# Fitting an antibody to a DUF1768 domain-containing protein

A loop aspartate, ringed by antibody side chains, marks this site on the target, a DUF1768 domain-containing protein. Every structure and binding outcome here is computed, not measured.

Target sequence: MKVIHFYSENADYGCFSNFSLHPIVIDGVTYPTTEHYFQAQKFIDKKIIKKVINTKKPIDAAKLGRNRDFPLRKGWESMKDEVMLKAIRAKVAQHSEVKEMLLTTENAILVEHTENDHYWGDGGDGSGKNRLGKILMKVRDEWNSK

Starting antibody Fv: VH: QVQLQESGPGLVKPSETLSLTCTVSGFTVSYYHLHWVRQAPGKGLEWLGVISYGGSGYYNTPFTSRLTISVDTSKNQFSLKLSSVTAADTAVYYCARFSPVLQSHWGQGTLVTVSS VL: EIVLTQSPDFQSVTPKEKVTITCRASQSVHESLHWYQQKPDQSPKLLIKHASELASGIPSRFSGSGSGTDFTLTINSLEAEDAATYYCQQRYSSQLTFGQGTKLEIK

That aspartate is Asp12, contacted by light Ser32, light His34, light Arg91 and heavy Pro100. Antibody residues are marked heavy or light and numbered sequentially along each chain; unmarked residues belong to the target.

## 1. Heavy H33L

Heavy His33, in CDR-H1, hydrogen-bonds to the Glu9 backbone and rests against Asn10. Does H33L sacrifice binding strength?

No, predicted strength improves, and this design becomes the current lead. Leucine gives up the hydrogen bond but stays against Asn10, suggesting that nonpolar packing matters more here.

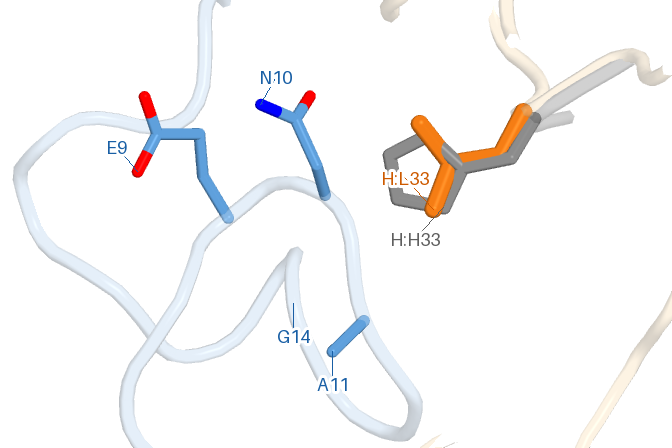
Heavy H33L, with the old side chain gray, the new one orange, and target Glu9, Asn10, Ala11 and Gly14 blue. In every panel, a dashed line is a polar contact in that particular model; the discussion ignores those that don't recur across predictions.

## 2. Light R91Y

Light Arg91, in CDR-L3, lies against Asp12, making a salt bridge and a backbone-to-backbone hydrogen bond. Is R91Y bad news for binding?

Yes, predicted binding suffers badly. Tyrosine touches Asp12 and Tyr13 but makes neither bond, and CDR-L1 loses hydrogen bonds to His5 and His113. Despite added heavy-chain contacts, a neutral ring seems a poor substitute for arginine's guanidinium group.

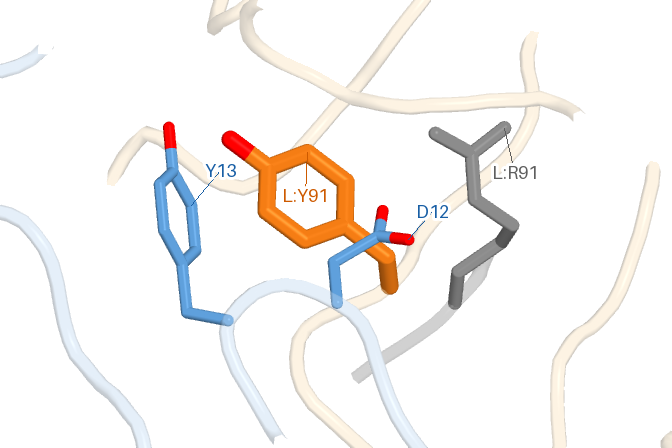
Light R91Y with target Asp12 and Tyr13.

## 3. Light S94R

Light Ser94, in CDR-L3, only grazes Ser8, Asn10 and Ala11. Could S94R boost affinity?

No, predicted affinity falls sharply. Arginine merely brushes the same residues, while heavy Val50 gains contact with Asn10. The contacts do not explain the drop.

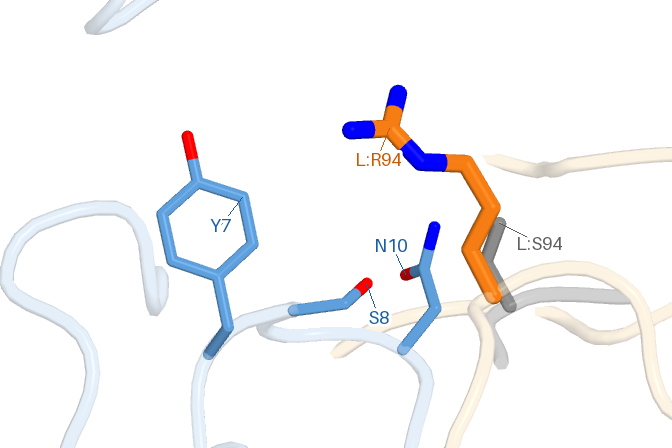
Light S94R with target Tyr7, Ser8 and Asn10.

## 4. Light Y92F

In the current lead, light Tyr92 of CDR-L3 leans on His5. Does Y92F undermine what that design does well?

No, it builds on it: modelled binding improves, and the mutation is kept. Phenylalanine meets both His5 and His113, although light His30 loses its hydrogen bond to His113. Without the hydroxyl, the ring may settle better against the histidines.

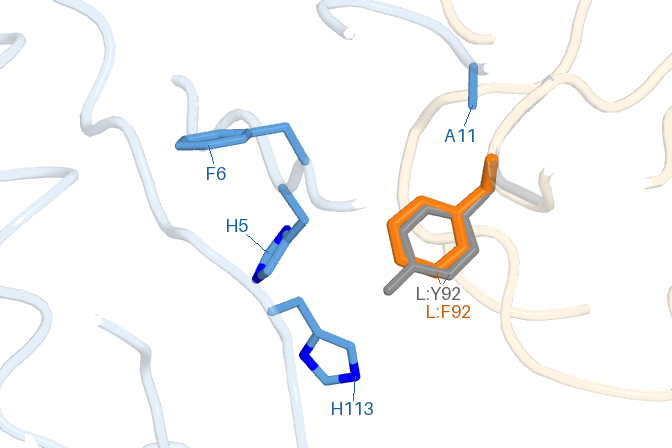
Light Y92F with target His5, Phe6, Ala11 and His113.

## 5. Heavy L33D

Heavy Leu33 sits against Asn10. What does L33D do to affinity?

It lowers predicted affinity steeply. Aspartate hardly reaches Glu9 or Asn10, heavy Ser52 loses its hydrogen bond to Asn10, and heavy Tyr53 leaves Cys15. Lost packing and a negative charge near Glu9 are plausible causes.

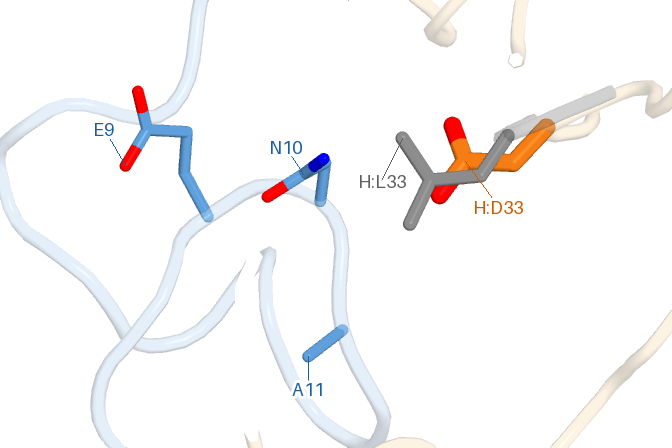
Heavy L33D with target Glu9, Asn10 and Ala11.

## 6. Light R91Y

With light Phe92 now beside it, light Arg91 still bonds to Asp12. Should we expect R91Y to leave binding intact, or change it?

Expect a change, much for the worse. Tyrosine again lies against Asp12 and Tyr13 without the salt bridge or backbone bond. The new neighbor apparently does nothing to relax the preference for arginine.

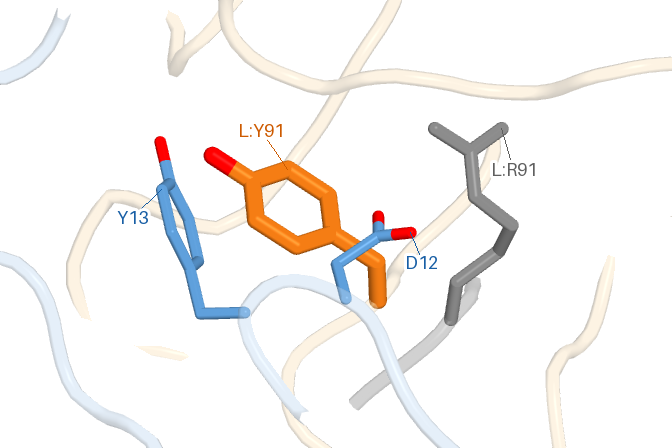
Light R91Y with target Asp12 and Tyr13.

## 7. Heavy P100H

Heavy Pro100, in CDR-H3, nestles against Asp12, Tyr13 and Met101. Does P100H sacrifice binding strength?

Yes, much predicted strength is lost. Histidine keeps Tyr13 and Met101 but loses Asp12, and the hydrogen bond from heavy Ser52 to Asn10 disappears. Proline's compact, rigid ring probably shapes the loop to this surface.

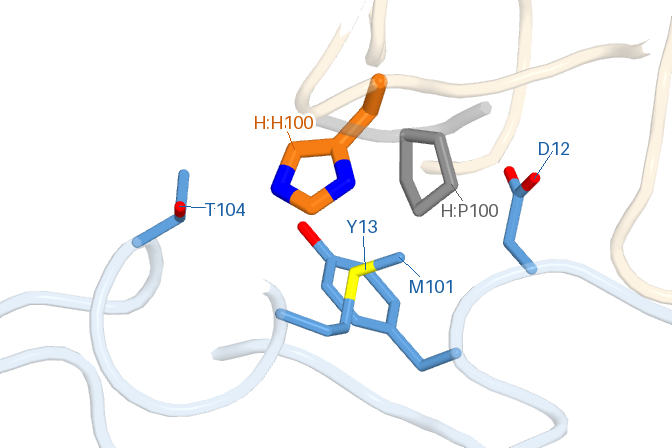
Heavy P100H with target Asp12, Tyr13, Met101 and Thr104.

## 8. Light S94I

Light Ser94 skims Ser8, Asn10 and Ala11. Is S94I bad news for binding?

Yes, computed binding suffers greatly. Isoleucine presses against Ser8 and Asn10, but heavy Tyr53 loses Ser20 and Leu21, and light His30 loses His113. Bulk here may shift the antibody away from contacts elsewhere.

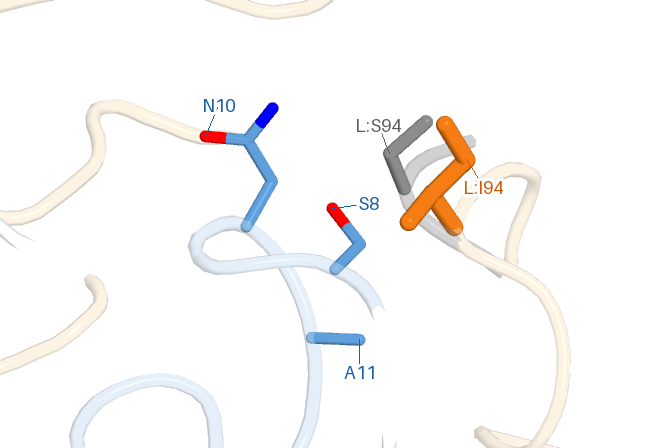
Light S94I with target Ser8, Asn10 and Ala11.

## 9. Light R91H

Light Arg91 pairs its positive charge with Asp12. Could R91H boost affinity?

No, a large reduction is predicted. Histidine keeps the backbone bond to Asp12, touches Ala11 and adds a hydrogen bond to the Asn10 backbone, but the salt bridge is gone. Shorter and mostly neutral, it probably cannot reproduce arginine's fit.

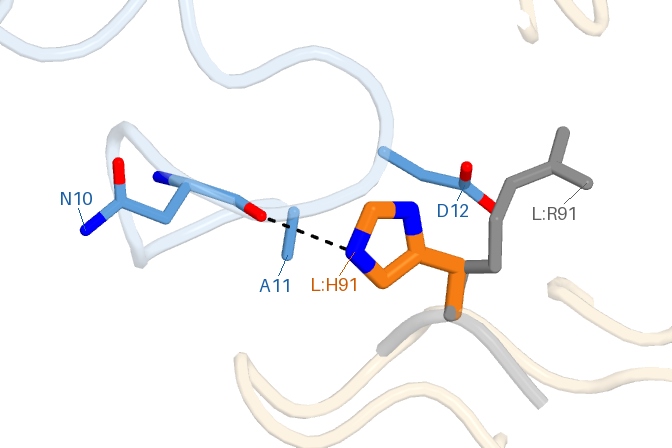
Light R91H with target Asn10, Ala11 and Asp12.

## 10. Heavy Y31K

Heavy Tyr31, in CDR-H1, rests on Glu97 in a target helix. Does Y31K undermine the current lead?

No, predicted binding improves, and the mutation is carried forward. Lysine keeps the contact and adds a salt bridge to Glu97, while light His30 regains its hydrogen bond to His113. Charge pairing is the likely benefit.

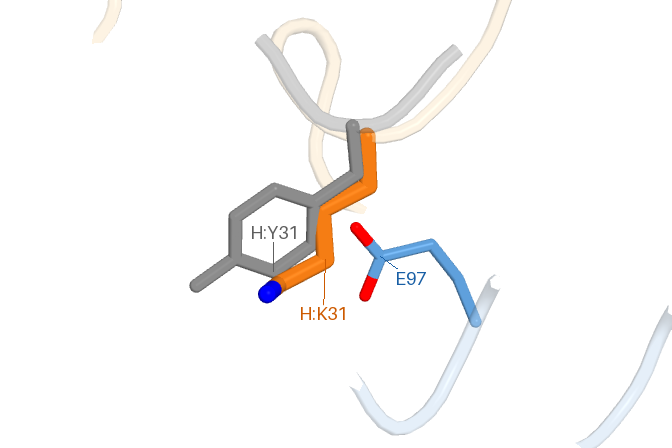
Heavy Y31K with target Glu97.

## 11. Heavy P100V

Heavy Pro100 touches Asp12, Tyr13 and Met101. What does P100V do to affinity?

It lowers modelled affinity. Valine reaches the same residues, but neighboring heavy Val101 loses Tyr13. This suggests that proline supplies a backbone constraint that a similarly sized nonpolar side chain lacks.

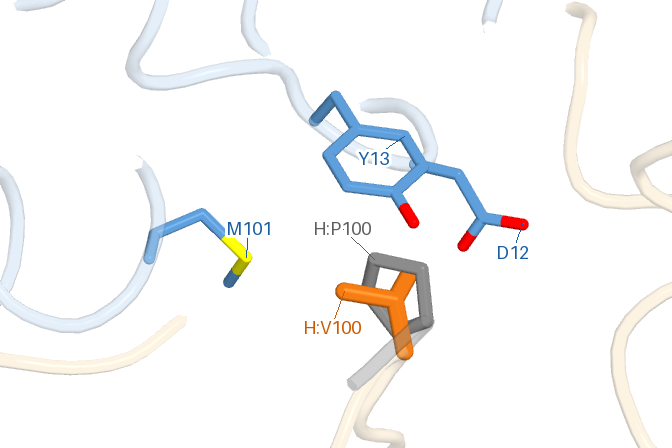
Heavy P100V with target Asp12, Tyr13 and Met101.

## 12. Light S94Y

Light Ser94 has only faint contact with Ser8, Asn10 and Ala11. Should S94Y leave binding intact, or change it?

The predicted change is for the worse. Tyrosine rests on Asn10, while light Ser32 loses its hydrogen bond to Asp12. A small residue seems preferable, though size is not everything, since tyrosine costs less than isoleucine did.

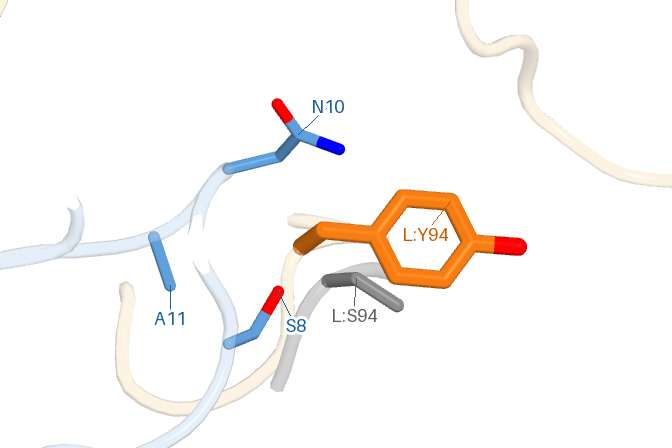
Light S94Y with target Ser8, Asn10 and Ala11.

## 13. Light E31M

Light Glu31, in CDR-L1, lies along a target strand, touching Ile4 and hydrogen-bonding to the backbone and side chain of His5. Does E31M sacrifice binding strength?

No, predicted strength is roughly preserved, though the current lead stays. Methionine loses those contacts and just brushes Val3. The glutamate's bonds may be worth little more than those it would make with water.

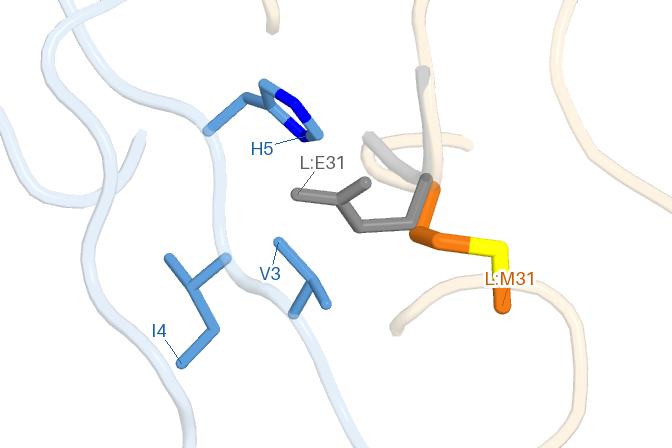
Light E31M with target Val3, Ile4 and His5.

## 14. Light R91K

Light Arg91 holds Asp12 through packing, a backbone bond and a salt bridge. Is R91K bad news for binding?

Yes, predicted binding suffers severely. Lysine retains all of these interactions, so the contacts do not explain the loss. Arginine's reach and flat guanidinium group may matter beyond its charge.

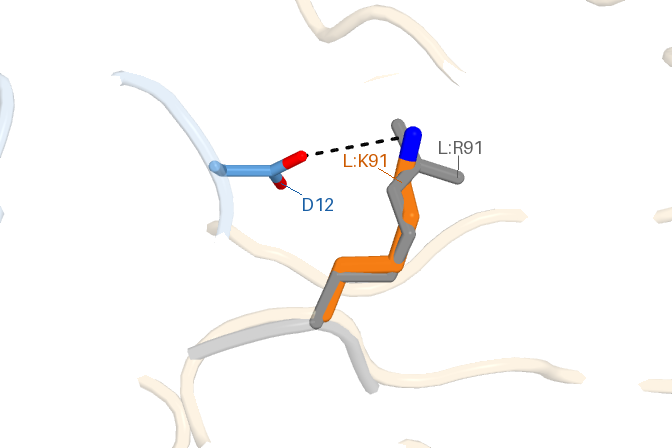
Light R91K with target Asp12.

## 15. Light S32R

Light Ser32, in CDR-L1, hydrogen-bonds to Asp12. Could S32R boost affinity?

No, computed affinity stays about level, and the mutation is not kept. Arginine instead bonds to the His5 backbone and leans on Tyr13. The heavy chain gains contacts while light His30 loses His5 and His113, so the changes may cancel.

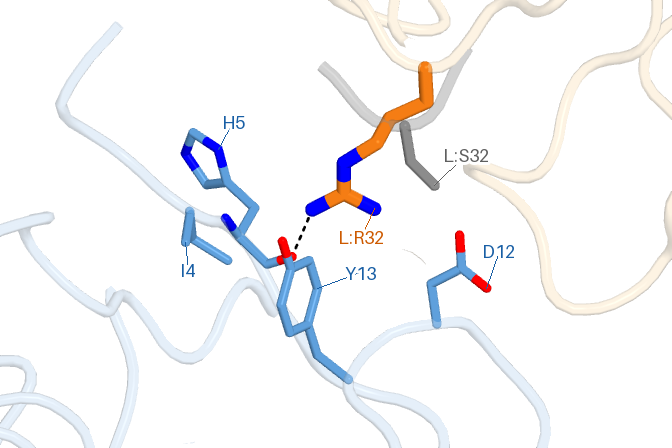
Light S32R with target Ile4, His5, Asp12 and Tyr13.

## Which design comes out on top?

The best combines heavy Y31K + heavy H33L + light Y92F. It is predicted to bind far better than the start, and its interface is modelled with confidence.

Final sequence: VH: QVQLQESGPGLVKPSETLSLTCTVSGFTVSKYLLHWVRQAPGKGLEWLGVISYGGSGYYNTPFTSRLTISVDTSKNQFSLKLSSVTAADTAVYYCARFSPVLQSHWGQGTLVTVSS VL: EIVLTQSPDFQSVTPKEKVTITCRASQSVHESLHWYQQKPDQSPKLLIKHASELASGIPSRFSGSGSGTDFTLTINSLEAEDAATYYCQQRFSSQLTFGQGTKLEIK

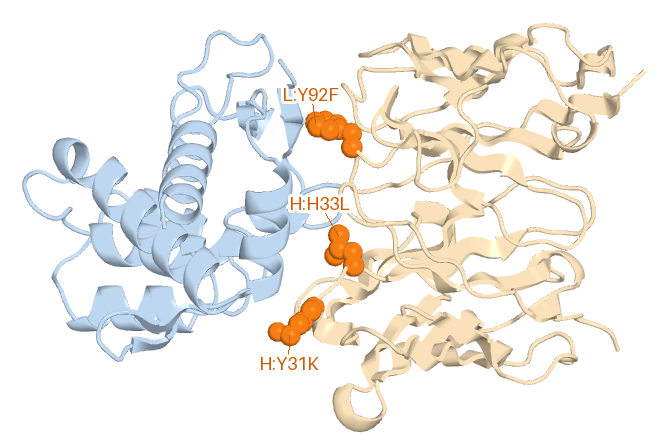
The final complex, with the target pale blue, the antibody pale orange and the side chains that differ from the start as orange spheres.

## What does this target want from a binder?

The predictions favor arginine at light 91 against Asp12, and proline at heavy 100 against Asp12, Tyr13 and Met101. Around these, they favor nonpolar leucine at heavy 33 beside Asn10, positive lysine at heavy 31 opposite Glu97, and phenylalanine at light 92 against His5, Phe6 and His113. Light 31 and light 32 each tolerate the replacement tried.

They disfavor an acid at heavy 33, larger residues in place of light Ser94, and replacing heavy Pro100 or light Arg91, even with similar side chains. Added contacts alone are a poor guide to predicted affinity, because a local gain can come with losses across the interface.